The target is a nucleic acid-binding protein from Streptomyces.

Target sequence: MAATYDFPSDLLAGQEELRQVQAELSVLLKRLPWSVEPLDGFSDDTGWRLVERPASPGWTDDEQAEVEKLRRREHELVVFVSTHRYWGELTGVDRVQARARLKHAHGAAPSPGGTEPSS

Starting minibinder: MSKEEKIEELIRLIRKLRRFYLKMKEGGELSEEEKVEFEELFDKAIKLLKELKKVASEGEEKFYHYLERIILRFFRYYIQ

This is the structural model for those sequences.
Amino acid sequence: MAATYDFPSDLLAGQEELRQVQAELSVLLKRLPWSVEPLDGFSDDTGWRLVERPASPGWTDDEQAEVEKLRRREHELVVFVSTHRYWGELTGVDRVQARARLKHAHGAAPSPGGTEPSS
Amino acid sequence: MSKEEKIEELIRLIRKLRRFYLKMKEGGELSEEEKVEFEELFDKAIKLLKELKKVASEGEEKFYHYLERIILRFFRYYIQ
């Protein structure tokens, strides 16, 4: 019989926010240049294989700050989710399965899809 | 266990956690038994960190924070 897990609502909410932060980071990092520092591109055609690297304008200060903000929030959520007291109620394989189930669980109250400015 | 013994144990746990992290980062999947071990190592490491932080001096707090960030980086990969 498949195990069922009654995740605390704060754990579900934390996992959902973690998912959203990680999605925001993924989208942002894909839009940003491949290097944080400005770098010239190059192209090297050795006759057998073309080797290319596009130029990168680097990241602006605002882009760096936004990534840092998201990574700090991600860290805080990882701490909260990974060390939640709920895990102490489970051991061994049951806990492994519970953590895997949590990754796909939906929170009771979904968060907005985008980042809202809030200081 | 003395403070020094706890630090040595913590570093040993971090090295074991790192091996699992590298396996996952290379696209490998952990077996069910490996996942159980990984979670147990994580719990032991976090518990030792909590004990060490209770009696930490100012300089030691920075060191323990650094180690904690490493452990959580490994575990983030596991829970994402």

Every structure and binding outcome here was predicted by computer, and none was measured in the lab.

## Round 1: I46M

I46M, in the binder's second helix, was expected to enhance affinity. Both side chains rested against the target's Thr83, but methionine, longer and unbranched, may have fitted more comfortably. Elsewhere, the binder's His65 and Glu68 reached the target's His75 and its Ile79 met Arg99, while its Phe42 and Leu72 gave up some packing. The variant became the incumbent.

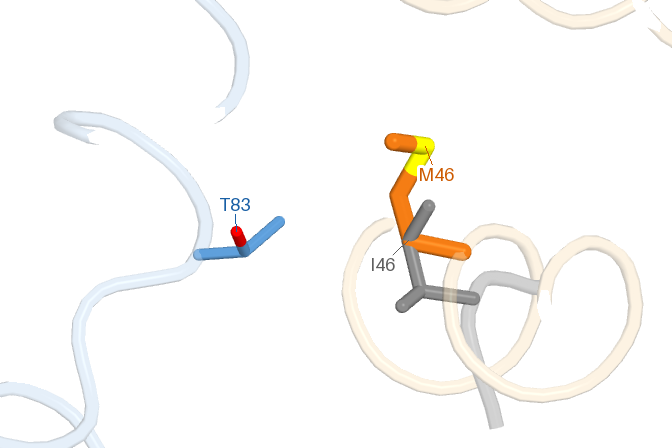
I46M beside the target's Thr83, with the old side chain gray, the new one orange and target residues blue. These views use one predicted model apiece and draw its polar contacts as dashes; the text counts only contacts that most of the models share.

## Round 2: E32P and V36A

Together, E32P and V36A were expected to reduce affinity sharply. The binder's Glu32 and Val36 had covered the target's Val93, with Val36 also touching Gly92, but the variant could not be placed reliably on the target. Proline can disrupt a helix and alanine offers less hydrophobic surface, so either could have been responsible.

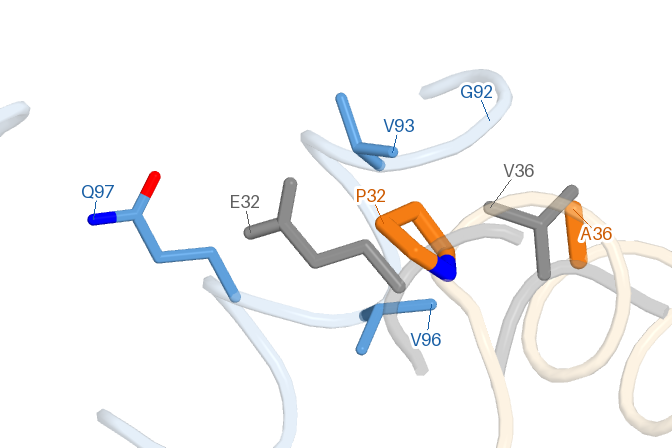
E32P and V36A with the target's Gly92, Val93, Val96 and Gln97.

## Round 3: E33K

E33K was expected to leave affinity about the same. Neither side chain at this second-helix position held a lasting contact with the target, which probably explains why reversing the charge mattered so little. The incumbent stayed.

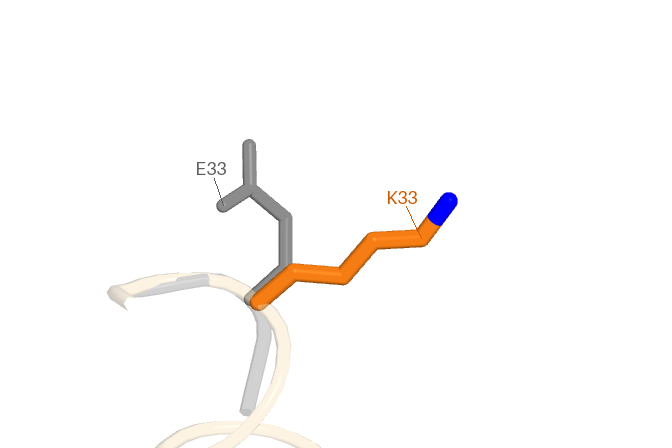
E33K, with no target residue near enough to draw.

## Round 4: E39Y and R69G

Combining E39Y with R69G brought a large expected reduction in affinity. The binder's Glu39 had formed salt bridges with the target's Arg95 and Arg99. Tyrosine still lay against Val96 and Arg99 but could not pair with their arginine-rich patch by charge, and the binder shifted. Position 69 only grazed the target's His75 either way, though glycine may also have weakened the third helix.

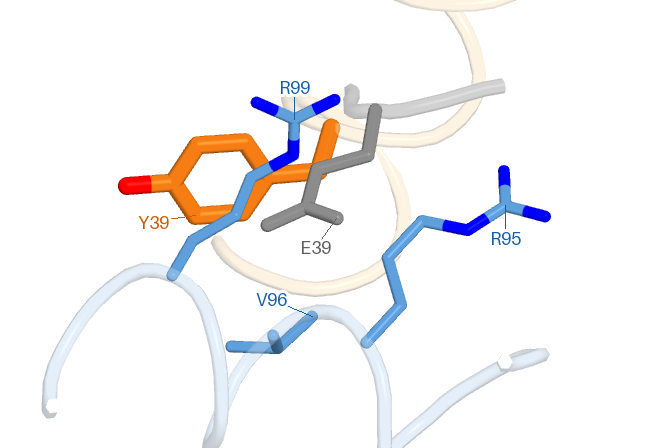
E39Y with the target's Arg95, Val96 and Arg99.

## Round 5: I79V and Q80M

Affinity was expected to fall with I79V and Q80M, at the binder's C-terminus. Ile79 had leaned on the target's Arg99 and hydrogen-bonded to Lys103 through its backbone, whereas the shorter valine merely brushed Lys103. Met80 kept the glutamine's backbone bond to Lys103. The visible loss was at position 79, but the two effects were not separated.

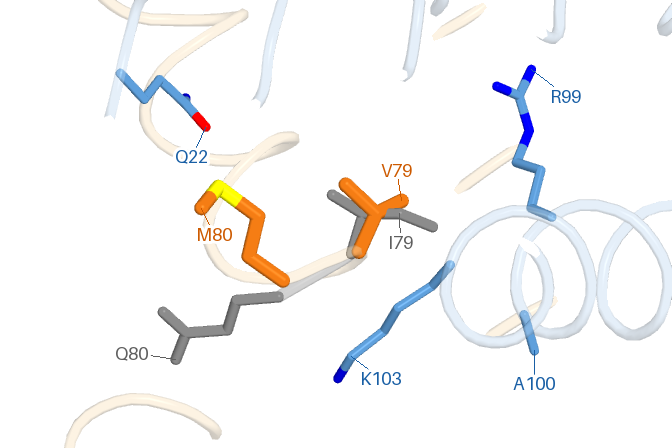
I79V and Q80M with the target's Gln22, Arg99, Ala100 and Lys103.

## Round 6: E26N

E26N made no appreciable difference to expected affinity. This position in the binder's first helix did not consistently engage the target as either residue, so its charge appeared dispensable. The substitution was not kept.

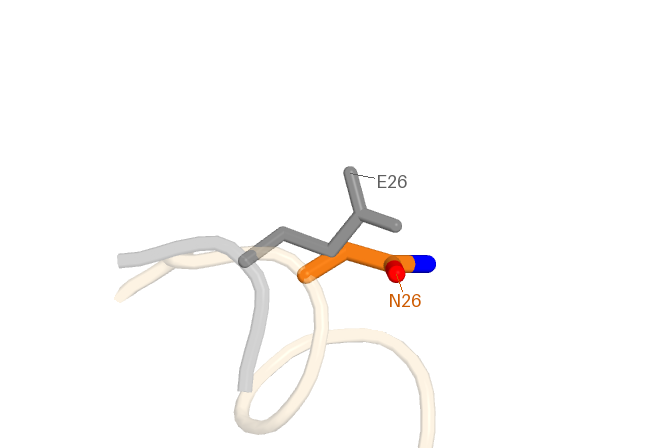
E26N, with no target residue near enough to draw.

## Round 7: E32V

The single substitution E32V was expected to reduce affinity. Valine met the target's Val93 just as glutamate had, so the contacts did not explain the decline. One possibility is that valine, which favors helices less, suited the start of the second helix poorly.

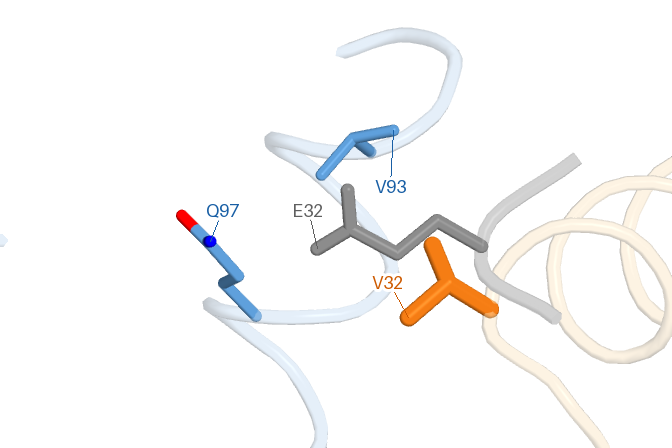
E32V with the target's Val93 and Gln97.

## Round 8: E40D and Q80M

Pairing E40D with Q80M lowered the expected affinity. The binder's Asp40 turned a glancing contact with the target's Arg95 into a salt bridge, while Met80 traded the backbone bond to Lys103 for packing against Gln22. The binder's His65 and Glu68 also let go of the target's His75. These losses may have outweighed the new charge pair.

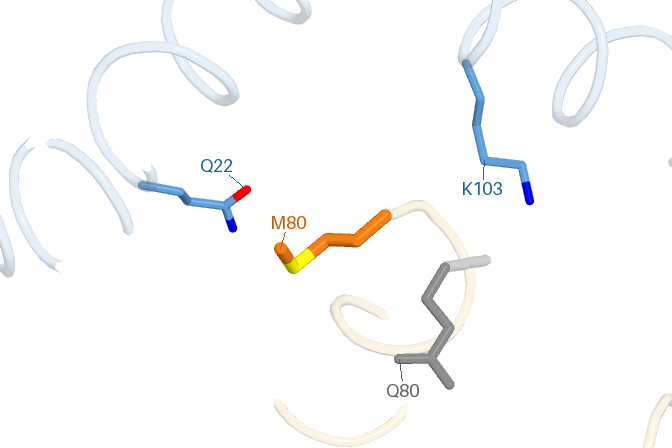
Q80M with the target's Gln22 and Lys103.

## Round 9: E39L and F75N

E39L with F75N was expected to reduce affinity greatly. The binder's Leu39 lay against the target's Arg95, Val96 and Arg99 but made no salt bridges. In the third helix, the small, polar Asn75 only skimmed Ser82 and Arg99, which phenylalanine had covered. Both changes plausibly hurt, and rearranged contacts at the binder's tail did not compensate.

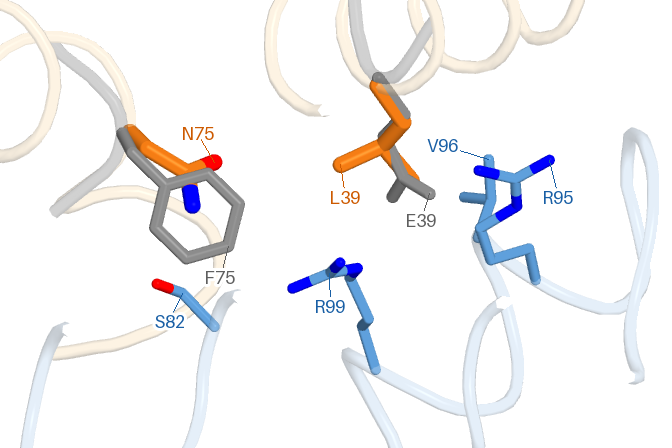
E39L and F75N with the target's Ser82, Arg95, Val96 and Arg99.

## Round 10: F42L

On its own, F42L produced a steep drop in expected affinity. The binder's Phe42 had rested on the target's Ser82, and leucine made no persistent contact. Met46 also parted from the target's Thr83, and Ile79 from Arg99 and Lys103. Hydrophobicity alone seemed insufficient here, suggesting that the ring's reach and shape mattered.

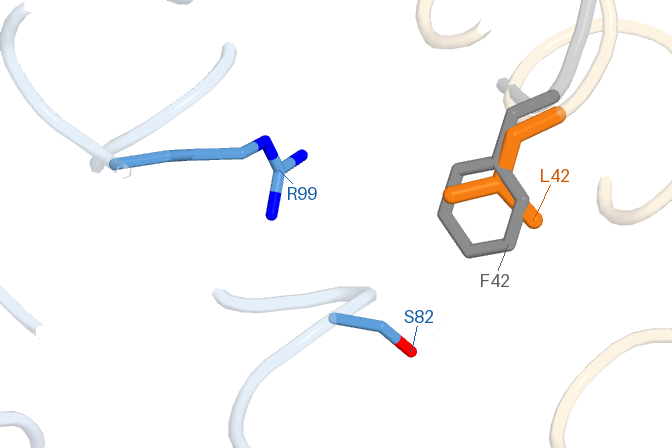
F42L with the target's Ser82 and Arg99.

## Round 11: V36L and F42Y

V36L and F42Y together were expected to cut affinity severely. The binder's Leu36 added the target's Val96 to its contacts with Gly92 and Val93, and Tyr42 hydrogen-bonded to Ser82 where phenylalanine had packed. However, the binder lost packing between Met46 and Thr83, Glu39 and Arg99, and His65 and His75. Either larger side chain may have crowded the interface.

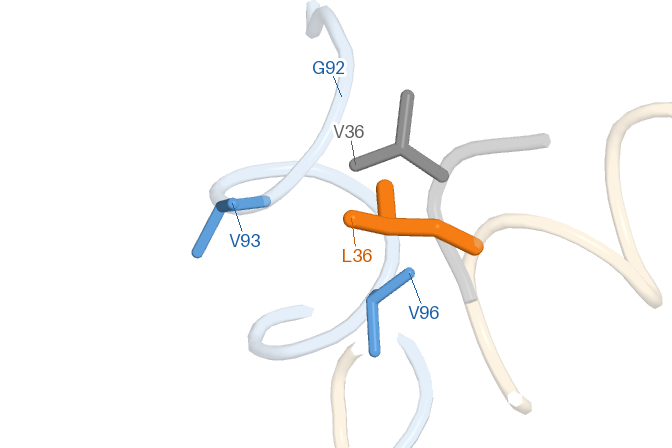
V36L with the target's Gly92, Val93 and Val96.

## Round 12: F42H

F42H was expected to reduce affinity. Histidine's smaller, more polar ring did not maintain the contact with the target's Ser82, and the binder's Met46 again left Thr83. Aromatic character apparently could not substitute for phenylalanine's particular fit.

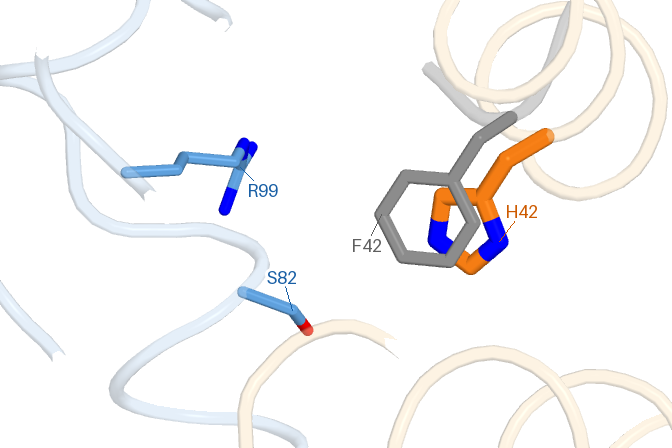
F42H with the target's Ser82 and Arg99.

## Round 13: F42A and M46T

A large loss of affinity was expected from F42A with M46T. These binder positions, one helical turn apart, had covered the target's Ser82 and Thr83. Neither shorter replacement stayed in touch with the target, probably leaving that patch unfilled. The binder's contacts with His75 through His65 and Glu68 also disappeared.

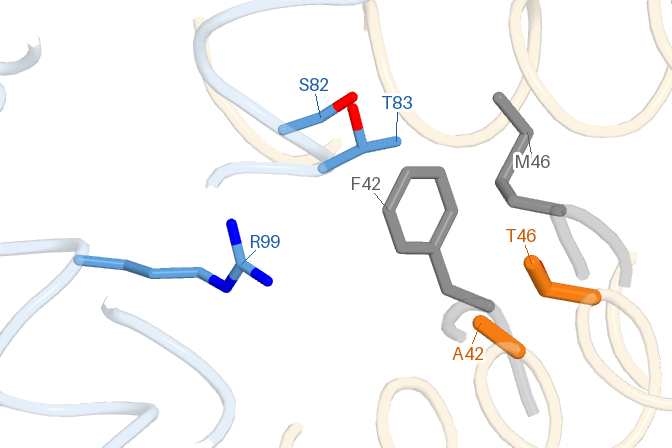
F42A and M46T with the target's Ser82, Thr83 and Arg99.

## Round 14: E39K and F75H

With E39K and F75H, expected affinity fell steeply. No dependable bound arrangement emerged, so the new contacts were unknown. Lysine would put positive charge where the binder's Glu39 had paired with the target's Arg95 and Arg99, and histidine would offer Ser82 and Arg99 less nonpolar surface than Phe75. Repulsion was a plausible cause, though not an isolated one.

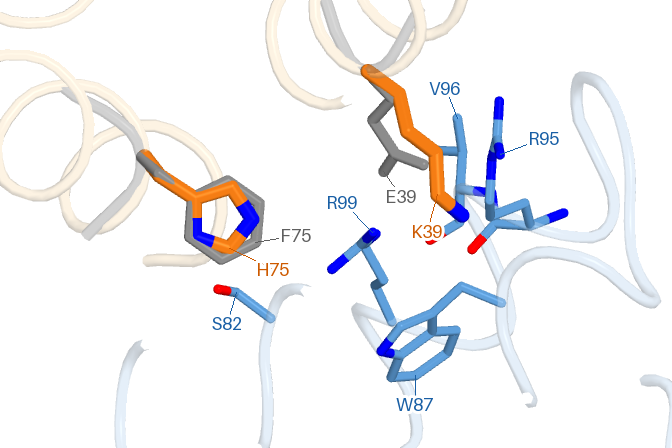
E39K and F75H, laid onto the earlier design's pose, with the target's Ser82, Trp87, Arg95, Val96 and Arg99.

## Round 15: L72V and F75M

L72V and F75M, both in the third helix, were expected to enhance affinity. The binder's Val72 kept leucine's contact with the target's Val78 and added His75, while Met75 retained Ser82 and Arg99 and also reached Val78. Slimmer hydrophobic side chains may have let the helices settle together, although neither substitution could be credited alone. The binder's Val36, Phe42 and Arg76 gained packing as His65 and Ile79 lost contacts. This became the incumbent.

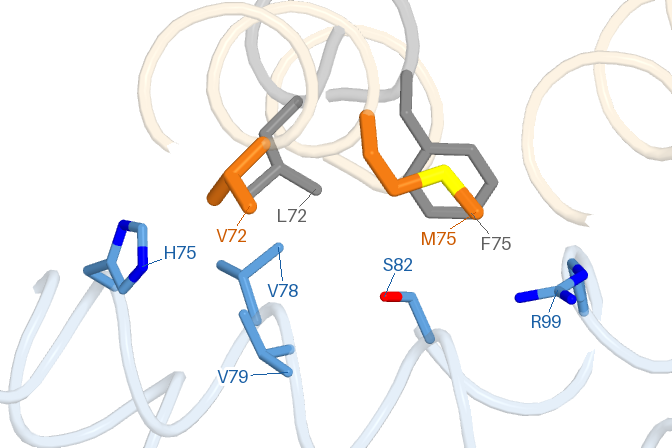
L72V and F75M with the target's His75, Val78, Val79, Ser82 and Arg99.

## Round 16: E26N and R73K

Expected affinity was essentially unchanged by E26N with R73K. Neither binder position had a stable partner on the target before or after, and lysine preserved arginine's charge. The incumbent stayed.

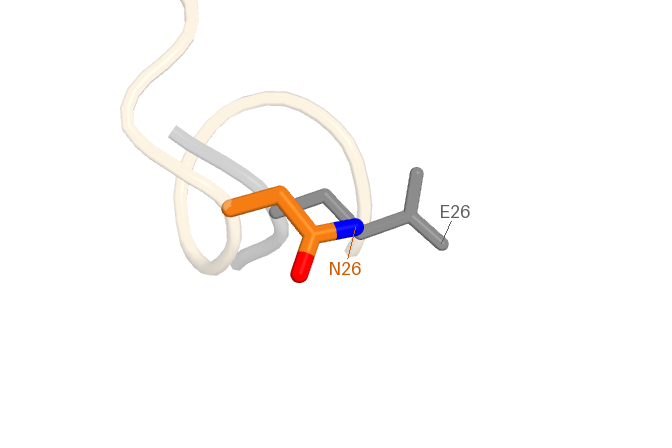
E26N, with no target residue near enough to draw.

## What the target wants

The best design was the round 15 incumbent, carrying I46M, L72V and F75M. Its interface was modelled with confidence, and its predicted affinity was far better than that of the starting design.

Final sequence: MSKEEKIEELIRLIRKLRRFYLKMKEGGELSEEEKVEFEELFDKAMKLLKELKKVASEGEEKFYHYLERIIVRFMRYYIQ

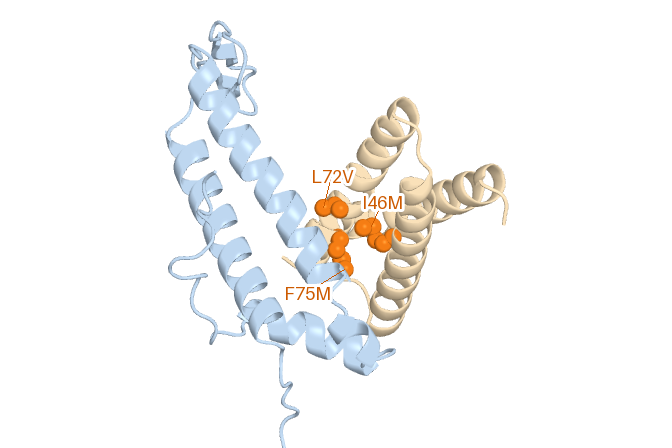
The final complex, with the target pale blue, the binder pale orange and the side chains that differ from the start as orange spheres.

The predictions favored a binder that met the target's Arg95 and Arg99 with acidic residues: Glu39 paired with both, and Asp43 with Arg95. Every variant replacing Glu39 fared far worse, though each carried a second substitution. Alongside, the binder's Glu32, Lys35 and Val36 covered the target's Gly92, Val93 and Val96.

At the target's Ser82 and Thr83, the predictions favored phenylalanine at binder position 42 and a flexible methionine at 46. On the third helix, they favored compact Val72 together with hydrophobic Met75 around the target's Val78. The binder's Glu68 hydrogen-bonded to His75, its Arg76 lay against Glu74 and Val78, and its Gln80 backbone bonded to Lys103.

The predictions argued against replacing Phe42 or putting valine at 32 and, from paired substitutions only, against losing the charge at 39, polar residues at 75 and methionine at 80. Changes away from the interface, at 26, 33 and 73, offered nothing, and a new hydrogen bond or salt bridge was no guarantee of improvement when packing elsewhere was lost.